Engineer: The target is the plasmid stabilization protein ParE, from Caulobacteraceae: MRRLEIARKARRDIDHLLWESQKLHGPRAAERYQRLISVAFSDLRSDPACPTSRPGEIGDLRLYALRVPARRLKGADRVSAPPHVVAYRFDDDRVMILRLLHEAMDLPDHLRLAASAEDGEA

The starting design is an 84-residue minibinder: DEEEELKALLEAAKTGDEEVFENYLVLLFEDENGNFYFLIGAPSDEDPDIYTATTVKTDKKDALEINRFAFSVNFRRPRRRLRR

Co-folded model of the target and the binder:
Amino acid sequence: MRRLEIARKARRDIDHLLWESQKLHGPRAAERYQRLISVAFSDLRSDPACPTSRPGEIGDLRLYALRVPARRLKGADRVSAPPHVVAYRFDDDRVMILRLLHEAMDLPDHLRLAASAEDGEA
Amino acid sequence: DEEEELKALLEAAKTGDEEVFENYLVLLFEDENGNFYFLIGAPSDEDPDIYTATTVKTDKKDALEINRFAFSVNFRRPRRRLRR
């Protein structure tokens, strides 16, 4: 099983997202979103090349929309239409979570900037 | 065993030690059978810009106590001091 690594920028994205969810929708909604994020990371650690993820257009980045795992959360745990996407990449040893971005953002521009900052591997 | 990290978080939650919690990313997870886990991200010894995450099973009582403190420390407001 691959190691799961989380970039500092992704940590900040998570902190902001959960703070915002708590502020706008209350603590129970934020806890549901927290669970959703954890389920998404577990999915990616188990199968980072899963068919429900898609390649990003920048390098080897991939995108995993939170609405995918959200369809498995039911009843009191339901998160309706979550708008965030996990940007990540992986190799044989690890899955690296790079960002959590709102789908309304210009994803290619934000991902290009993140990829450029780490572009020393080619 | 990652149980030591869980014990440290529980103790920090009980004593109000915010510094311990700020060093970790703590995400509560419940599986389809109702088991509780934490995904715990700790700073990597090799790269301070990376958190290495492990999954640790916990019980409901500890899960709720730890997670309540996480929302009072890690997710209570954005950190804007230097955007680090």

Where do they meet?

Analyst: Binder strand 3 pairs with the target strand around Leu4 and Ile6, while binder strand 1 and helix 3 lie against target helices bearing Arg11, Trp19, Gln34 and Phe41. All structures and binding effects here are computed and would need experiments to confirm them.

Engineer: Take the binder changes Tyr51Trp + Arg77Trp + Pro78Gln. Tyr51 pairs its backbone with target Ile6, leans on Arg8 and Arg11, and hydrogen-bonds to Arg11. Arg77 touches target Trp19, and Pro78 touches His16 and Trp19.

Analyst: The set is predicted to boost binding and becomes the baseline. Trp51 loses the Arg11 hydrogen bond but covers Ile6 as well as both arginines. Trp77 makes no lasting contact, Gln78 meets target Asp15 and Trp19, and binder Asn74 gains a bond to the Asp15 backbone. The broader ring may help, though no change is isolated.

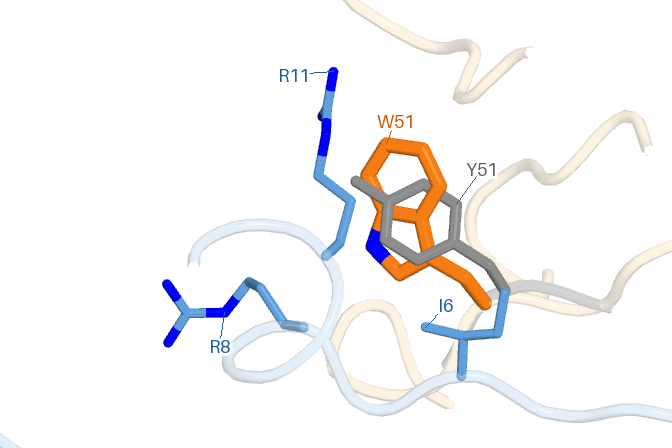
Tyr51Trp beside Ile6, Arg8 and Arg11, with the old side chain gray, the new one orange and target residues blue. The close-ups each come from a single predicted structure, whose polar contacts are dashed; the text follows the consensus of the predictions, so the two can differ.

Engineer: What about Ile50Ser + Phe71Met? Ile50, in strand 3, contacts target Glu5 and Met96. Phe71, in helix 3, rests against Leu18, Ala30, Glu31 and Gln34.

Analyst: Computed binding goes down sharply. Ser50 only grazes the target strand, and Met71 keeps just Leu18 and Ala30. Both positions probably lose useful nonpolar surface.

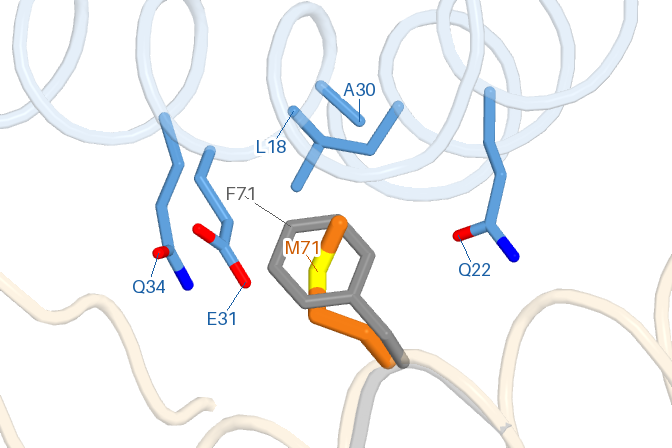
Phe71Met with target Leu18, Ala30, Glu31 and Gln34.

Engineer: And Leu27Phe + Phe71Asn, which pairs a new residue at 71 with a change to the strand 1 leucine lying against target Gln34 and Phe41?

Analyst: Predicted affinity is lower. Phe27 leaves Phe41 and reaches Ile14 and Leu18. Asn71 hydrogen-bonds to Glu31 and Gln34 but gives up Leu18 and Ala30, and binder Val26 loses its backbone bond to Gln34. The new polar bonds apparently cannot repay the disturbed fit.

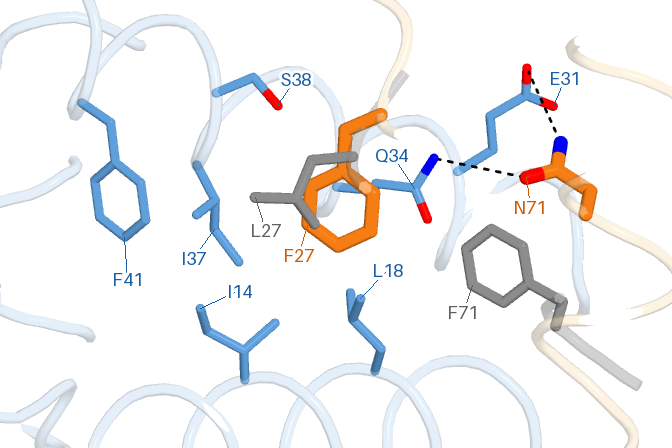
Leu27Phe + Phe71Asn among target Ile14, Leu18, Glu31, Gln34 and Phe41.

Engineer: In Leu39Phe + Thr55Phe, the old strand 2 leucine touches target Leu4, and the threonine just brushes Arg45.

Analyst: These are predicted to diminish binding greatly. Phe39 still meets Leu4 and Phe55 lies against Arg45, but binder Trp51 loses target Arg8 and binder Phe71 loses Leu18. The added bulk may shift how the whole binder sits.

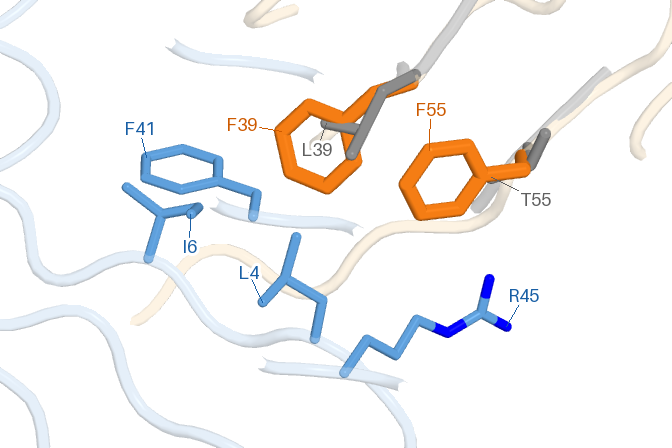
Leu39Phe + Thr55Phe near target Leu4, Ile6, Phe41 and Arg45.

Engineer: How does Trp51Asp + Asn74Gln fare? Trp51 covers target Ile6, Arg8 and Arg11, and Asn74 bonds to the Asp15 backbone.

Analyst: Predicted affinity is far lower, and the binder has no reliable placement, so new contacts cannot be read. Aspartate might seem suited to arginines, but it cannot cover their flat faces as an aromatic ring can. That loss, or the longer reach at 74, could be responsible.

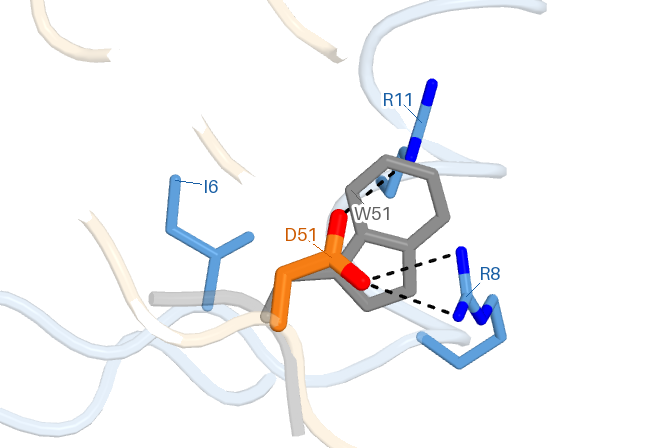
Trp51Asp with target Ile6, Arg8 and Arg11.

Engineer: Next is Leu28Tyr + Leu39Phe + Ala53Gln. Leu28 skims target Gln34, Arg35 and Ser38. Leu39 and Ala53 both touch Leu4, with Ala53 also pairing backbones with it.

Analyst: Computed binding goes down steeply, leaving the arrangement uncertain. Crowding around Leu4 is plausible, since both of those neighbors grow.

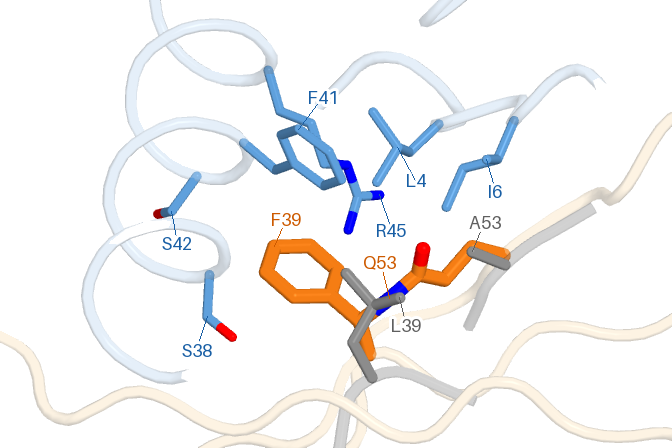
Leu39Phe + Ala53Gln near target Leu4, Ile6 and Phe41.

Engineer: What of Leu27Ser + Leu39Phe, replacing the leucine against target Gln34 and Phe41 and the one against Leu4?

Analyst: Predicted affinity is much lower, with no trustworthy docking. Serine would remove nonpolar cover from Phe41. Phe39 is also suspect, as all the variants carrying it fare badly, though it never appears alone.

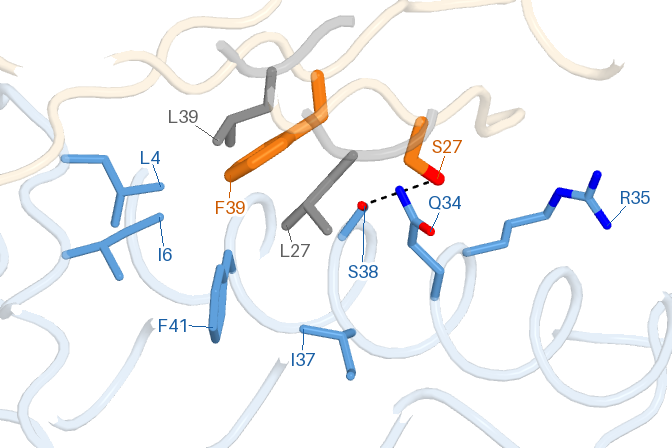
Leu27Ser + Leu39Phe with target Leu4, Gln34 and Phe41.

Engineer: Consider Asp49Phe + Phe75Leu. Asp49, in a loop, has a backbone bond and a salt bridge to target Arg8. Phe75 touches Trp19 and Gln22.

Analyst: The pair is predicted to diminish binding severely, and no dependable complex emerges. Phenylalanine cannot balance the charge of Arg8, which may matter, but the share of Leu75 is unknown.

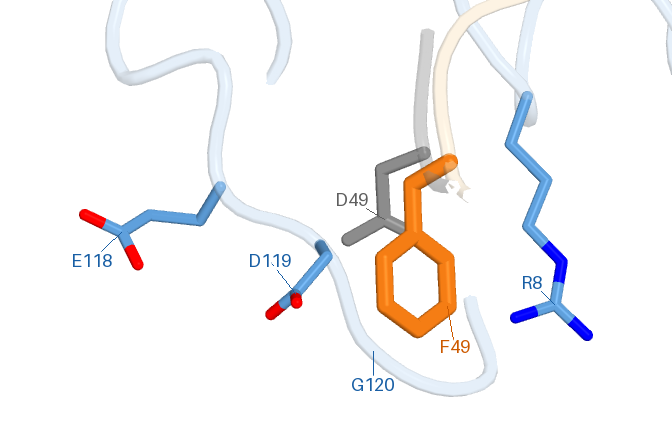
Asp49Phe with target Arg8, Glu118 and Asp119.

Engineer: And Leu28Met + Asp49Leu + Gln78Met? That alters the light contact near target Gln34, the Arg8 partner, and the glutamine against Asp15 and Trp19.

Analyst: Computed binding goes down a long way. Met28 stays marginal and Met78 adds His16. Leu49 keeps the backbone bond and lies against Arg8, but the salt bridge is gone. Together with the previous variant, this suggests that an acid suits position 49.

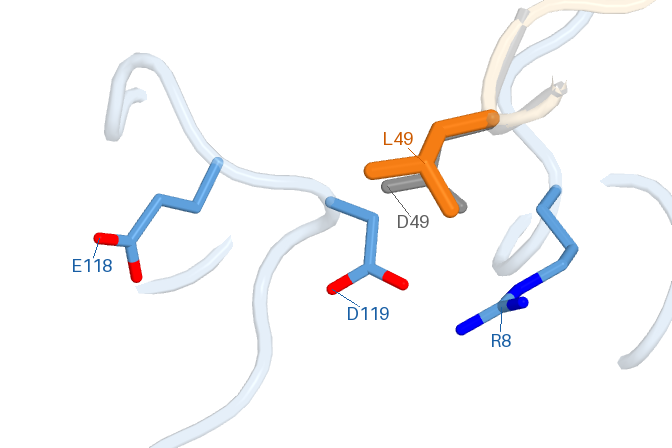
Asp49Leu beside target Arg8, Glu118 and Asp119.

Engineer: What happens with Thr52Ile + Phe75Asp? Thr52 hardly reaches target Leu4 and Glu5, while Phe75 sits against Trp19 and Gln22.

Analyst: Predicted affinity is higher, and this becomes the baseline. Ile52 lies along target Arg3 and Glu5, and Asp75 both touches Trp19 and hydrogen-bonds to it. Isoleucine suits strands and can cover the carbon stems of charged side chains, while aspartate can accept a bond from the indole NH. Either or both may explain the gain.

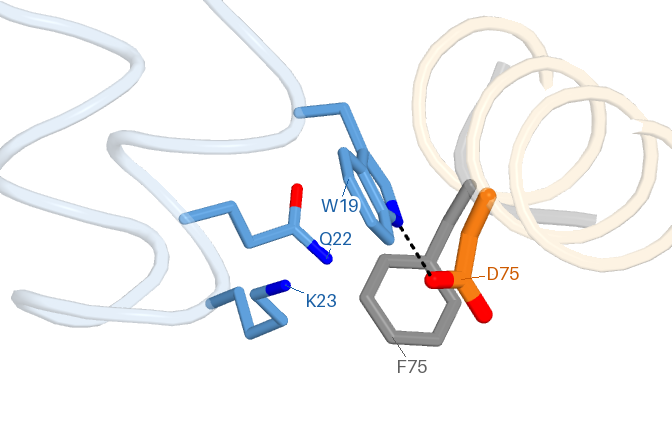
Phe75Asp with target Trp19, Gln22 and Lys23.

Engineer: Now take Leu28Ala + Glu30Ile + Asn67Gln. Leu28 is at the fringe of target Gln34, Glu30 has a backbone-mediated bond to Arg35, and Asn67, in helix 3, hydrogen-bonds to Gln34.

Analyst: They are predicted to diminish binding greatly. Ile30 keeps the Arg35 bond, Ala28 gains a backbone bond to Gln34, and Gln67 bonds to Glu31 and Gln34. However, binder Val26 loses Gln34, and strand 3 loses side-chain contacts with target Glu5 and Ile6. The longer amide may unsettle the fit.

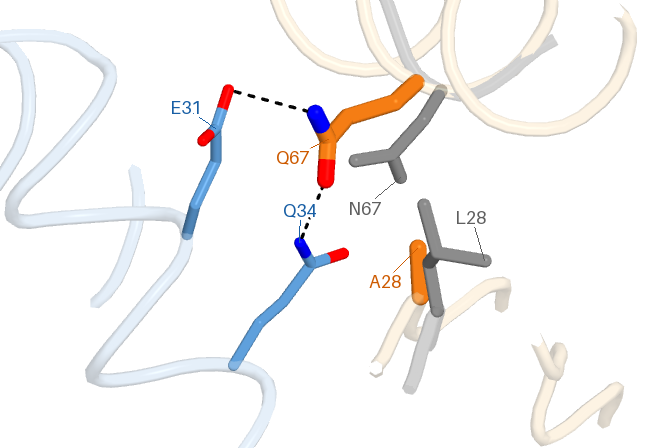
Asn67Gln + Leu28Ala beside target Glu31 and Gln34.

Engineer: What if it is Glu30Ile + Ile50Thr + Asn67Gln, involving the partners of target Arg35, Glu5 and Gln34 respectively?

Analyst: Predicted affinity is far lower. Ile30 now rests against Arg35, Thr50 retains Glu5, and Gln67 bonds to Gln34. The Val26 bond disappears again, as do binder Trp51's contact with Ile6 and binder Phe71's with Leu18. Local contacts survive while the wider interface seems to loosen.

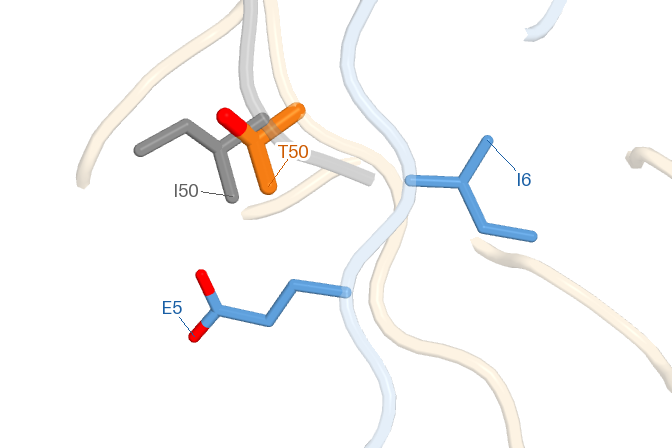
Ile50Thr next to target Glu5 and Ile6.

Engineer: Then there is Leu28Ala + Asn67Gln + Arg79Glu. The first two sit by target Gln34, and Arg79, in helix 3, has no stable partner.

Analyst: Computed binding goes down heavily, even though Glu79 forms a salt bridge with target Lys23. Ala28 and Gln67 both bond to Gln34, and Val26 again does not. Gln67 is common to these three losses, which makes it a suspect.

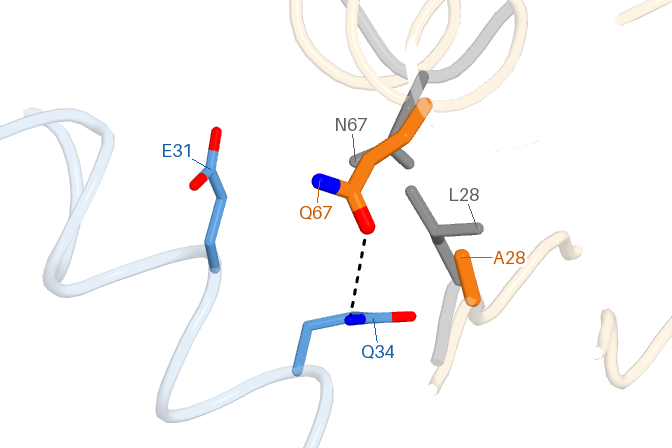
Leu28Ala + Asn67Gln with target Glu31 and Gln34.

Engineer: How about Arg76Ser + Arg79Glu, where neither binder arginine holds a lasting target contact?

Analyst: Predicted affinity is essentially unchanged, and the baseline stays. Ser76 remains free and Glu79 bridges to target Lys23. An exposed ion pair competes with water, so it may add little. Glu79 also looks unlikely to have caused the previous loss.

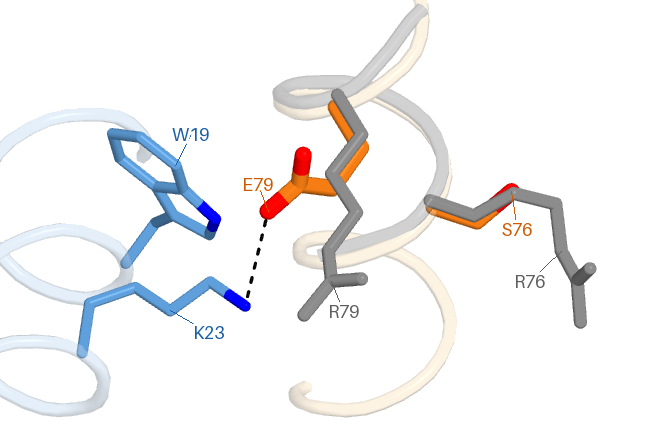
Arg79Glu + Arg76Ser near target Trp19 and Lys23.

Engineer: And Leu28Ala + Phe38Leu + Thr54Asp? Leu28 only skims the target helix around Gln34, and the other two have no persistent target partner.

Analyst: Computed binding stays about level, so these are not kept. Ala28 remains marginal, Leu38 gains no contact, and Asp54 forms a salt bridge with target Arg45, while binder Leu27 loses Phe41. Ala28 seems tolerable here, which points further toward Gln67 in the earlier losses.

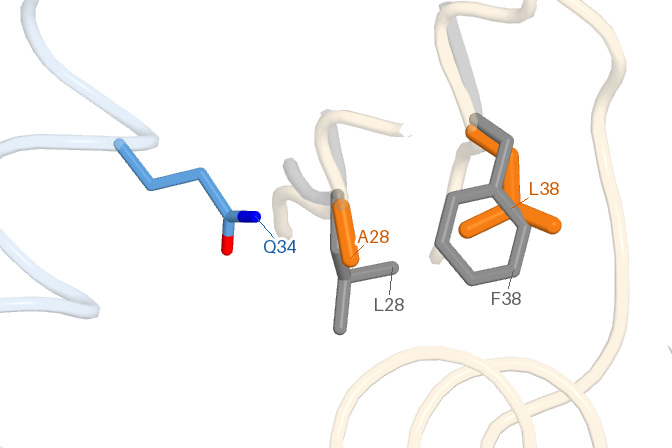
Leu28Ala + Phe38Leu with target Gln34.

Engineer: What about Glu30Ile + Ile50Thr + Thr54Asp? Glu30 bonds to target Arg35, Ile50 touches Glu5, and Thr54 is unengaged.

Analyst: The combination is predicted to diminish binding, though less than its counterpart with Gln67. Ile30 and Thr50 keep their partners and Asp54 bridges to Arg45, but binder Val26 loses Gln34 and binder Trp51 loses Ile6. Since Asp54 seemed harmless before, Ile30 or Thr50 is the likelier cause.

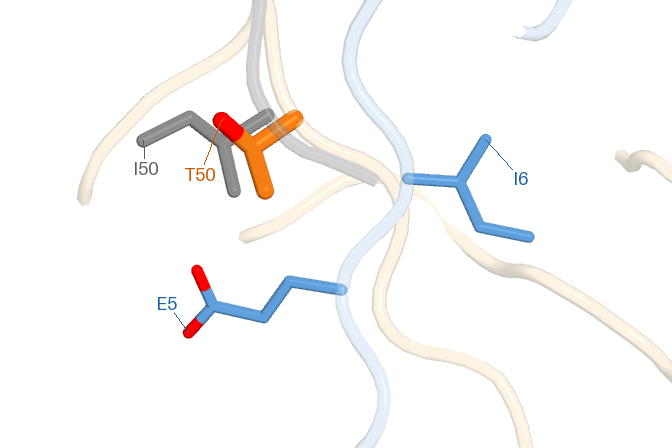
Ile50Thr with target Glu5 and Ile6.

Engineer: Which design comes out best overall?

Analyst: The one carrying Tyr51Trp + Thr52Ile + Phe75Asp + Arg77Trp + Pro78Gln. Its predicted affinity is far higher than the starting design's, and its modelled interface is confident.

Its sequence is: DEEEELKALLEAAKTGDEEVFENYLVLLFEDENGNFYFLIGAPSDEDPDIWIATTVKTDKKDALEINRFAFSVNDRWQRRRLRR

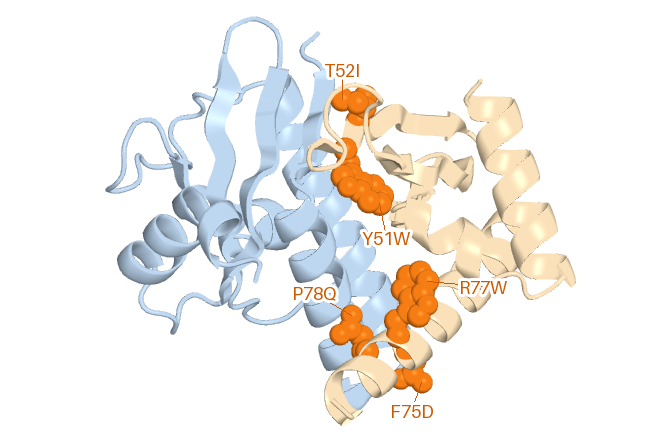
The final complex, with the target pale blue, the binder pale orange and side chains that differ from the start as orange spheres.

Engineer: So what does this target want from a binder?

Analyst: The predictions favor backbone pairing of binder positions 49, 51 and 53 with target Arg8, Ile6 and Leu4. Along that stretch they prefer an acid at 49, isoleucines at 50 and 52, a broad aromatic at 51 and a small residue at 53. Binder Leu27 and Leu39 cover the patch around target Phe41 and Leu4, and binder Phe71 covers Leu18 and Ala30. Short polar side chains suit binder positions 67, 74 and 75, facing target Gln34, Asp15 and Trp19.

They disfavor extra bulk near target Leu4, shrinking the nonpolar contacts, lengthening binder Asn67, and changes that cost binder Val26 its bond to Gln34. Added salt bridges to target Lys23 or Arg45 bring no evident predicted gain. Because the changes come in groups, each preference for a single position remains an inference.